Student: Which surface of the target does this antibody Fv cover?

Tutor: A largely helical, alanine-rich face of a helix-turn-helix type 11 domain-containing protein from Actinomycetota. None of these binders has been made or tested, so structures and outcomes alike are computed.

Student: Here is the target: MNRTARLYALVEELRAAAPRPLTVAALAARFEISTRTVQRDLQALMQTGVPVRTTPGRGGGWSIAPEMTLPRSTSPPMKPRH

And the starting Fv: VH: EVQLQQSGPELVKPGASVKMSCKASGYTFTHFNMHWVKQKPGQGLEWIGYIFTYDGGTKYNEKFKGKATLTSDKSSSTAYMELSSLTSEDSAVYYCARNFYLDYWGQGTLVTVSA VL: DIVMTQSPATLSVTPGDRVSLSCRASQSIGIALHWYRQKSHESPRLLIKYASTRASGIPSRFSGSGSGSDFTLSINSVEPEDVGVYYCQNTKGGRSTFGSGTKLEIK

The two are predicted to dock like this:
């Protein structure tokens, strides 16, 4: 899976689990990649403005906040996208 | 090797309940959610819901709320589905399958509801 | 609910034919679309995940394309073992819906 598709899929996994967090170990197992690669991908998502967050401690992990949808001021009306 | 082993066929009467199992092996059970899928004879696939095996949280297709109850047991790496108030419409093969893109499937449990 | 529409319902082909199976979503699902083949009396088998990524062990004659609401599964040279029913699955938002399937038959 190329990185662009994997980043999209990571967002979809986090949205599907919301509000429950997913651990780096669980995401690594699901995508069959290293935990280091998962951590890099999650940091890339944060840096691009995806509202991912970490919850420390036992039972914690990574989650996504509900998307805060802003109106597209110059585009035709369309269904929201994630 | 990942394996999902489902419990054997069930012949049951209308109005009864049935509980079937899906035992997982070859991977860390709590890393993946478990999905359940219905297939009536000669028909397509219908998603029932899933369970987060780590904490027992569930999500259901609205059609199956009140019909299906999903549980799991981390210590035995086993997921369960109970179907209640059975009717002939519940006669089907029921699959467990791992992950959201269902990469591994059990062999199916045949449920036959007969008067 | 997101409705998944598959066409055609049945496809009769000769081995070696190139075929395309259509799957359309009632609203945009990005690439959260997966393809399965179910042979007679077997469990379904994952072919393609996330619109275009082949699952492990799937022959290269299978390919997937599309994004948003319009998706295609292609088999560039059908073999006799490809007989079965093909399903698409939406997984957007952790909720799942399947298409009604396309039955692939050999003439």

Tutor: H: and L: mark heavy- and light-chain residues, numbered sequentially along each chain; target residues have no prefix. The light chain covers M1, A5, Y8, A9 and E12. The heavy chain covers A16, the loop residue R20, and a helical patch of A25, A26, A29 and R30. Each trial is compared with the best design so far, the reference.

Student: What comes of H:F32->P with H:N33->S, in CDR-H1?

Tutor: The pair underperforms badly in silico. H:F32 lies against A29 and R30, while H:N33 only grazes R30. The variant cannot be placed reliably, so its contacts are unknown, but proline removes the aromatic ring and may distort the loop.

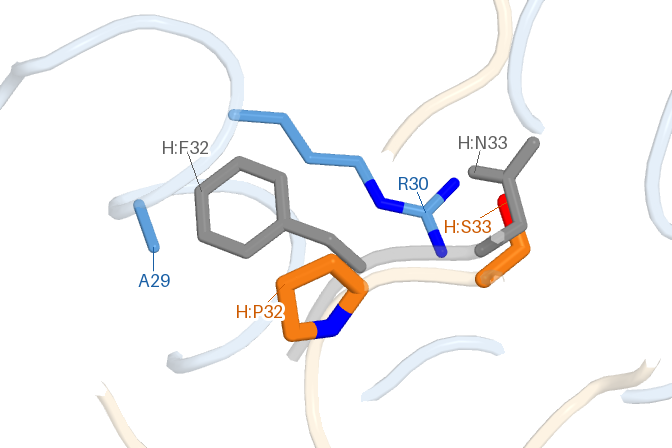
H:F32->P and H:N33->S near A29 and R30, with old side chains gray, new ones orange and target residues blue. Dashes in these pictures mark polar contacts in a single prediction; the discussion ignores those that don't recur across predictions.

Student: And H:F52->L in CDR-H2 with L:I31->P in CDR-L1?

Tutor: Predicted binding is weaker. H:F52 rests on A17 and R20, whereas leucine only brushes A16 and A17. Proline keeps the contacts with A5 and Y8, but the binder shifts, losing hydrogen bonds from H:Y50 to the A16 backbone and from the L:I29 backbone to Y8. Either swap could be responsible.

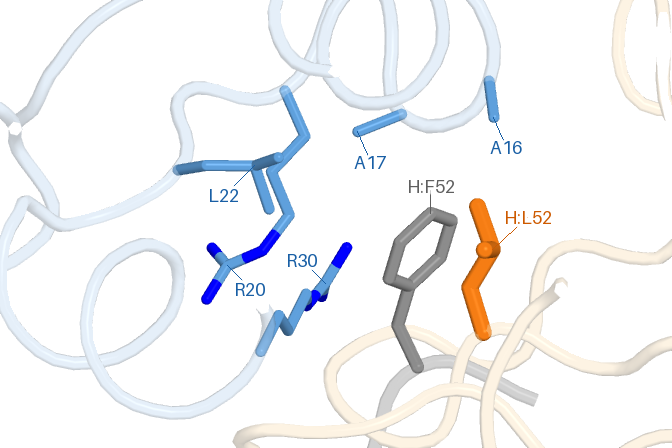
H:F52->L with A16, A17, R20, L22 and R30.

Student: What about H:F32->I with the framework swap L:K49->E?

Tutor: Predicted binding is far weaker, with no dependable placement. Isoleucine may not replace the flat ring against A29 and R30, and glutamate puts a negative charge where lysine skims the acidic E32. Both replacements of H:F32 fare badly, though neither comes alone.

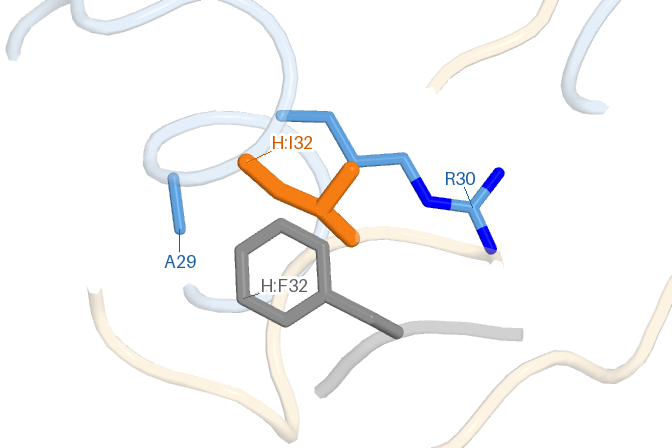
H:F32->I beside A29 and R30.

Student: Suppose we make L:I31->L and, in CDR-L3, L:G93->H.

Tutor: The prediction is essentially unchanged, so the reference stays. Leucine gives up A5 but still touches Y8 and adds a backbone hydrogen bond to it. Histidine reaches R15 and preserves glycine's bond to E12, which uses the binder's backbone and so needs no particular side chain.

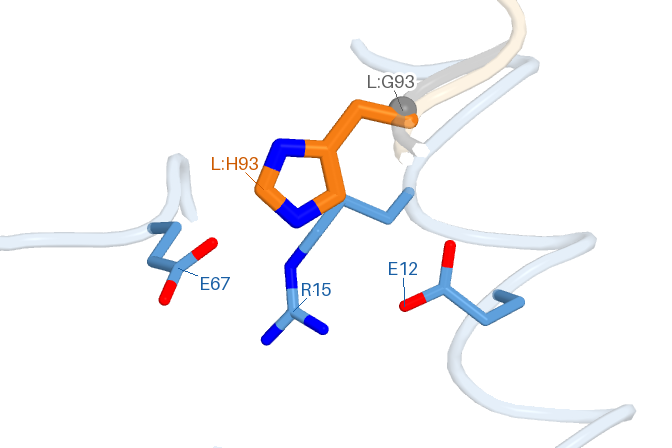
L:G93->H with E12, R15 and E67.

Student: How do H:H31->Y in CDR-H1 and H:N99->L in CDR-H3 fare?

Tutor: They outperform in silico, and both enter the reference. Like histidine, tyrosine covers A25, A26 and A29 and bonds to R30 through its backbone. Asparagine hardly meets E13 and R30, whereas leucine settles against R30, plausibly along the arginine's hydrocarbon stem. Elsewhere, L:Y50 trades a hydrogen bond to E13 for contact with Y8, and L:K49 reaches M1.

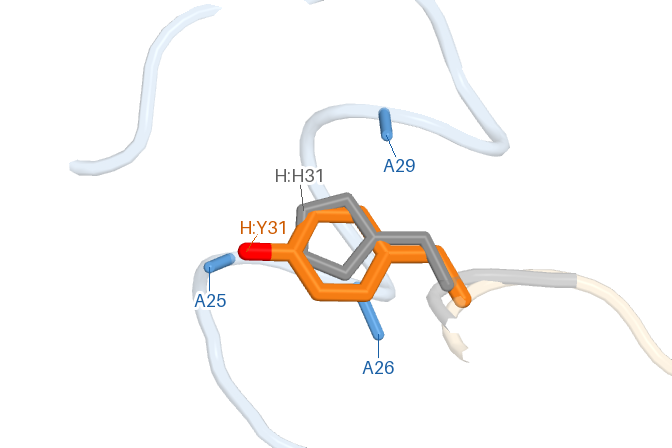
H:H31->Y over A25, A26 and A29.

Student: What happens with H:Y31->M and, in CDR-H2, H:G57->Y?

Tutor: Predicted binding becomes much weaker. Methionine keeps A25, A26 and the bond to R30 but loses A29. The new tyrosine presses against P19 and R20, where glycine makes only glancing contact with R20. The binder shifts and the light chain loses contacts with M1 and Y8, perhaps because the added bulk displaces it.

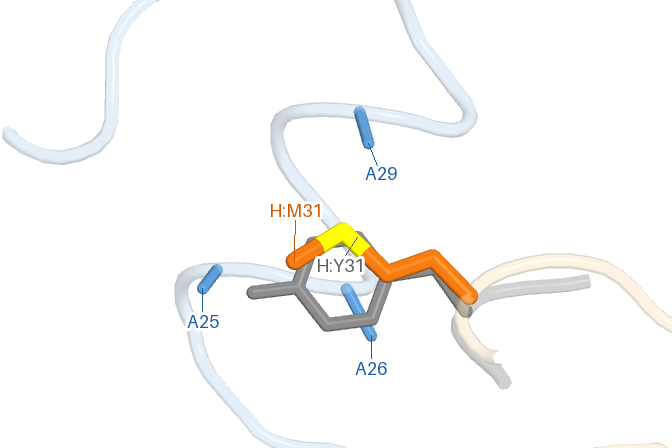
H:Y31->M with A25, A26 and A29.

Student: And H:Y31->L with H:F100->N in CDR-H3?

Tutor: This draws level with the reference without replacing it. Leucine retains the alanine contacts and the bond to R30, so an aromatic ring seems optional there. Asparagine exchanges phenylalanine's nonpolar contact with A16 for a hydrogen bond to E13, possibly an even trade.

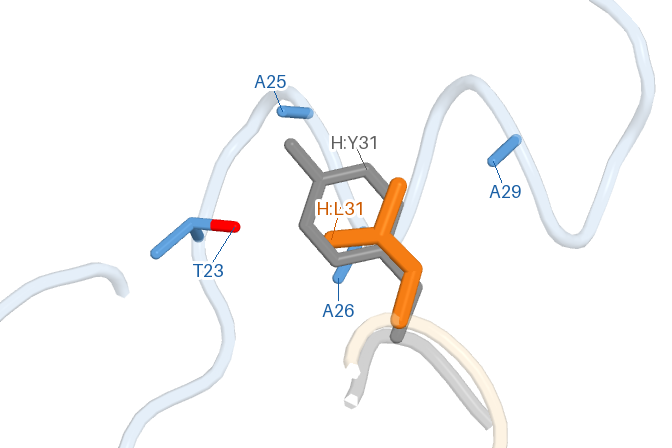
H:Y31->L with T23, A25, A26 and A29.

Student: What does H:Y31->H do alongside H:Y54->E in CDR-H2?

Tutor: There is no clear change in silico, and neither swap is kept. Histidine makes the same contacts as tyrosine. H:Y54 only skirts G59, and glutamate finds no lasting partner. Since restoring histidine seems to cost little, H:N99->L may explain the earlier gain, though the glutamate clouds that comparison.

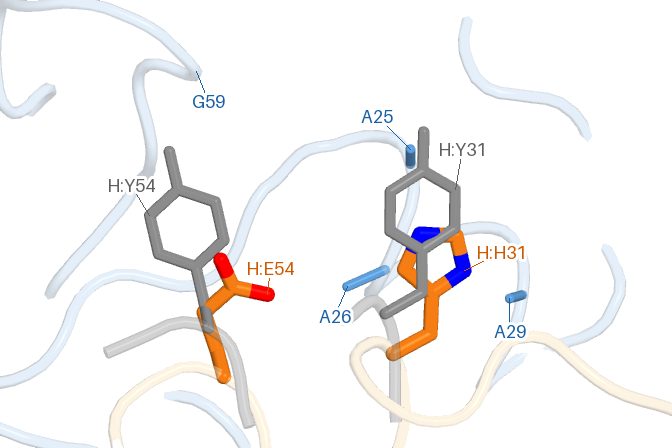
H:Y31->H and H:Y54->E with A25, A26, A29 and G59.

Student: Consider H:Y50->W in CDR-H2, with L:Y50->F and L:T53->I in CDR-L2.

Tutor: Together they underperform by a wide margin, leaving no trustworthy model of the complex. Tryptophan is bulkier and lacks the hydroxyl that H:Y50 can offer the A16 backbone. L:Y50 lies across M1, Y8 and A9, and L:T53 touches M1; both replacements are less polar. The effects cannot be separated.

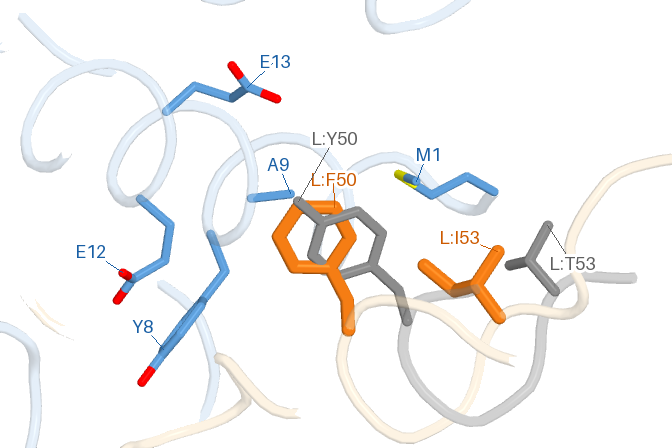
L:Y50->F and L:T53->I with M1, Y8, A9, E12 and E13.

Student: How about H:K59->F in CDR-H2, plus H:L99->I and L:I31->V?

Tutor: The result is weaker predicted binding. Phenylalanine cannot make lysine's hydrogen bond to the A16 backbone, and H:Y50 loses its bond there too. Isoleucine still meets R30, but the shorter valine leaves A5 and scarcely reaches Y8. New L:Y50 contacts with E12 and E13 apparently fail to compensate.

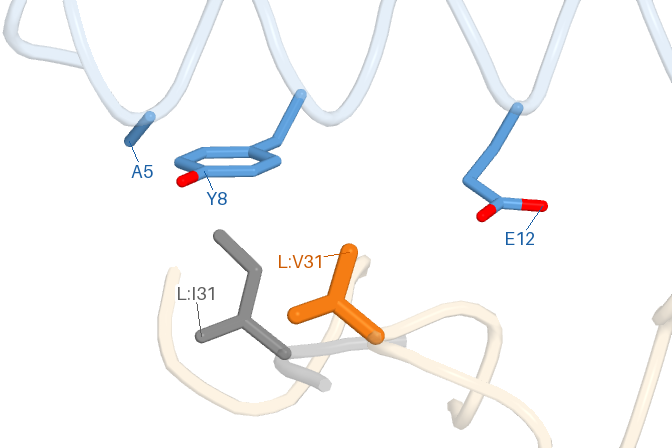
L:I31->V with A5, Y8 and E12.

Student: What follows from combining H:Y54->E, L:G30->E in CDR-L1, and L:G93->R?

Tutor: Predicted binding is stronger, and all three join the reference. Where glycine only grazes Y8, L:E30 lies against it and forms a hydrogen bond, although it sits near the like-charged E12 and the L:I29 bond to Y8 disappears. L:R93 keeps the backbone bond to E12, and H:E54 again has no steady partner. The Y8 contact is a plausible cause, but it is not isolated.

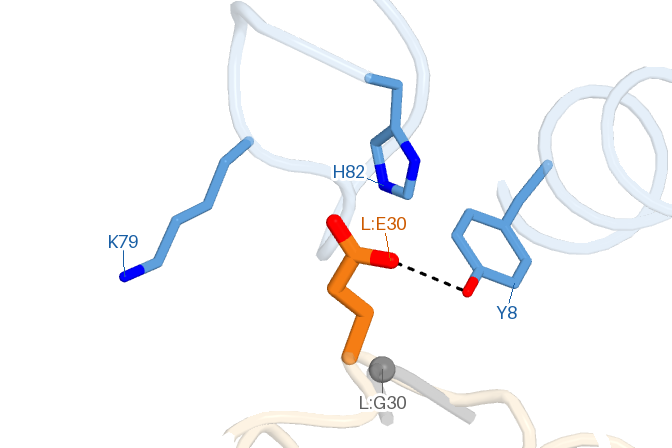
L:G30->E with Y8, K79 and H82.

Student: And H:Y31->I with L:R93->Q?

Tutor: In silico, this underperforms sharply. Isoleucine touches only A26, losing A25, A29 and the bond to R30. Its branching next to the backbone may fit this helix poorly, since leucine keeps those contacts. Glutamine preserves the bond to E12 but removes a positive charge, which could also matter.

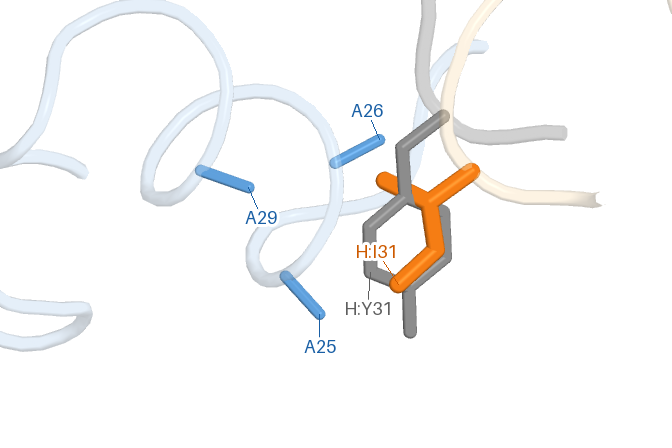
H:Y31->I with A25, A26 and A29.

Student: What is the effect of H:D55->K in CDR-H2 with L:K49->F?

Tutor: The reference holds, as predicted binding is weaker. H:D55 lies against R20 and forms a salt bridge with it; lysine loses both interactions and is probably repelled. Phenylalanine keeps the M1 contact. A salt bridge appears between L:R93 and E67, seemingly too little to offset the loss.

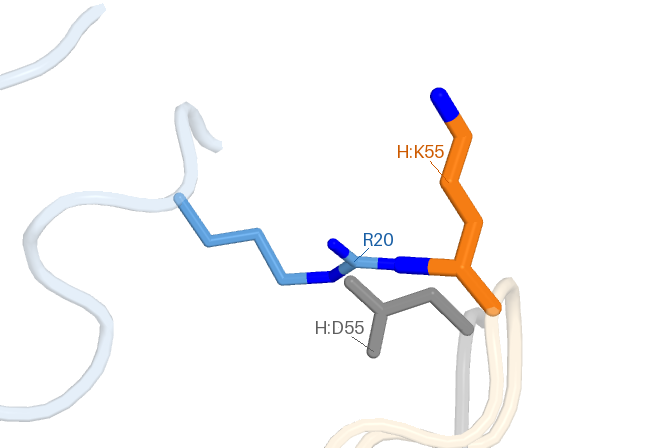
H:D55->K beside R20.

Student: Take H:Y31->G, H:Y50->W and L:E30->D together.

Tutor: They give far weaker predicted binding, and the binder's position is uncertain. Glycine has no side chain to cover the alanines, and aspartate may be too short to engage Y8. Tryptophan again removes the hydroxyl near A16, making it suspect without proving its part.

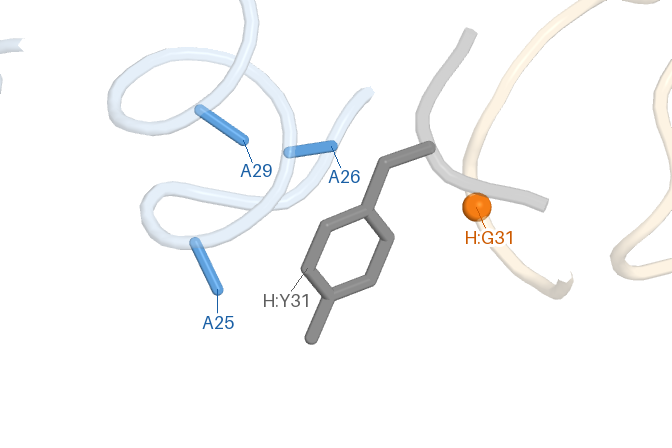
H:Y31->G with A25, A26 and A29.

Student: What about H:F52->D with H:D55->V?

Tutor: This pair outperforms the reference in silico and is kept. H:D52 gives up the ring's contacts with A17 and R20 but takes over the salt bridge to R20, while H:V55 maintains contact with that arginine. H:E54 now rests against it too, and L:R93 pairs with E67. The acid can apparently move, provided R20 still has a partner.

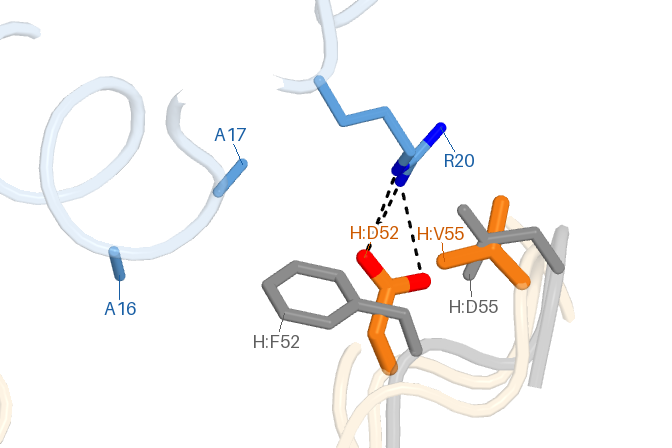
H:F52->D and H:D55->V with A16, A17 and R20.

Student: Which design is best overall?

Tutor: That one, with far stronger predicted binding than the start and a confidently modelled interface. It carries H:H31->Y, H:F52->D, H:Y54->E, H:D55->V, H:N99->L, L:G30->E and L:G93->R.

Its sequences are: VH: EVQLQQSGPELVKPGASVKMSCKASGYTFTYFNMHWVKQKPGQGLEWIGYIDTEVGGTKYNEKFKGKATLTSDKSSSTAYMELSSLTSEDSAVYYCARLFYLDYWGQGTLVTVSA VL: DIVMTQSPATLSVTPGDRVSLSCRASQSIEIALHWYRQKSHESPRLLIKYASTRASGIPSRFSGSGSGSDFTLSINSVEPEDVGVYYCQNTKRGRSTFGSGTKLEIK

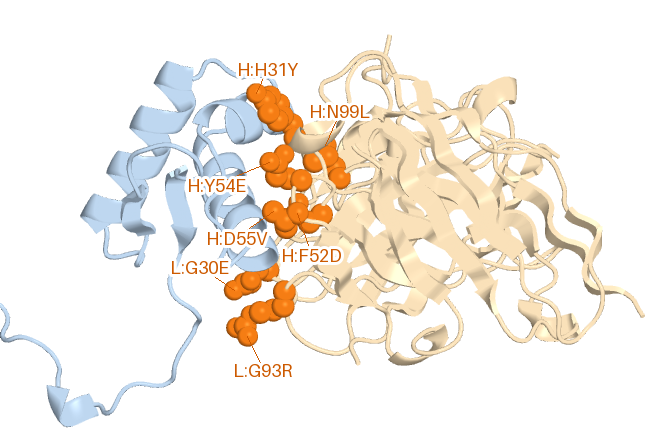
The whole final complex, with the target pale blue, the binder pale orange and side chains that differ from the start as orange spheres.

Student: So what does this target want from a binder?

Tutor: On the helical patch, the predictions favor a side chain at H:31 that spans A25, A26 and A29, such as tyrosine, histidine or leucine. They favor keeping H:F32, with H:L99 against R30 and H:Y101 bonding to its backbone. R20 suits an acidic partner with close neighbors, here H:D52 with H:E54 and H:V55, while H:Y50 bonds to the A16 backbone.

In the light chain, they favor surrounding Y8 with L:E30, L:I31 and L:Y50, which also covers M1 and A9. L:93 bonds to E12 through its backbone, and arginine there can reach E67, despite the nearby positive charge of R15.

They disfavor lysine at H:55, tyrosine at H:57, tryptophan at H:50, replacing H:F32, and glycine, isoleucine or methionine at H:31. Each of those swaps comes with others, so these warnings remain inferences.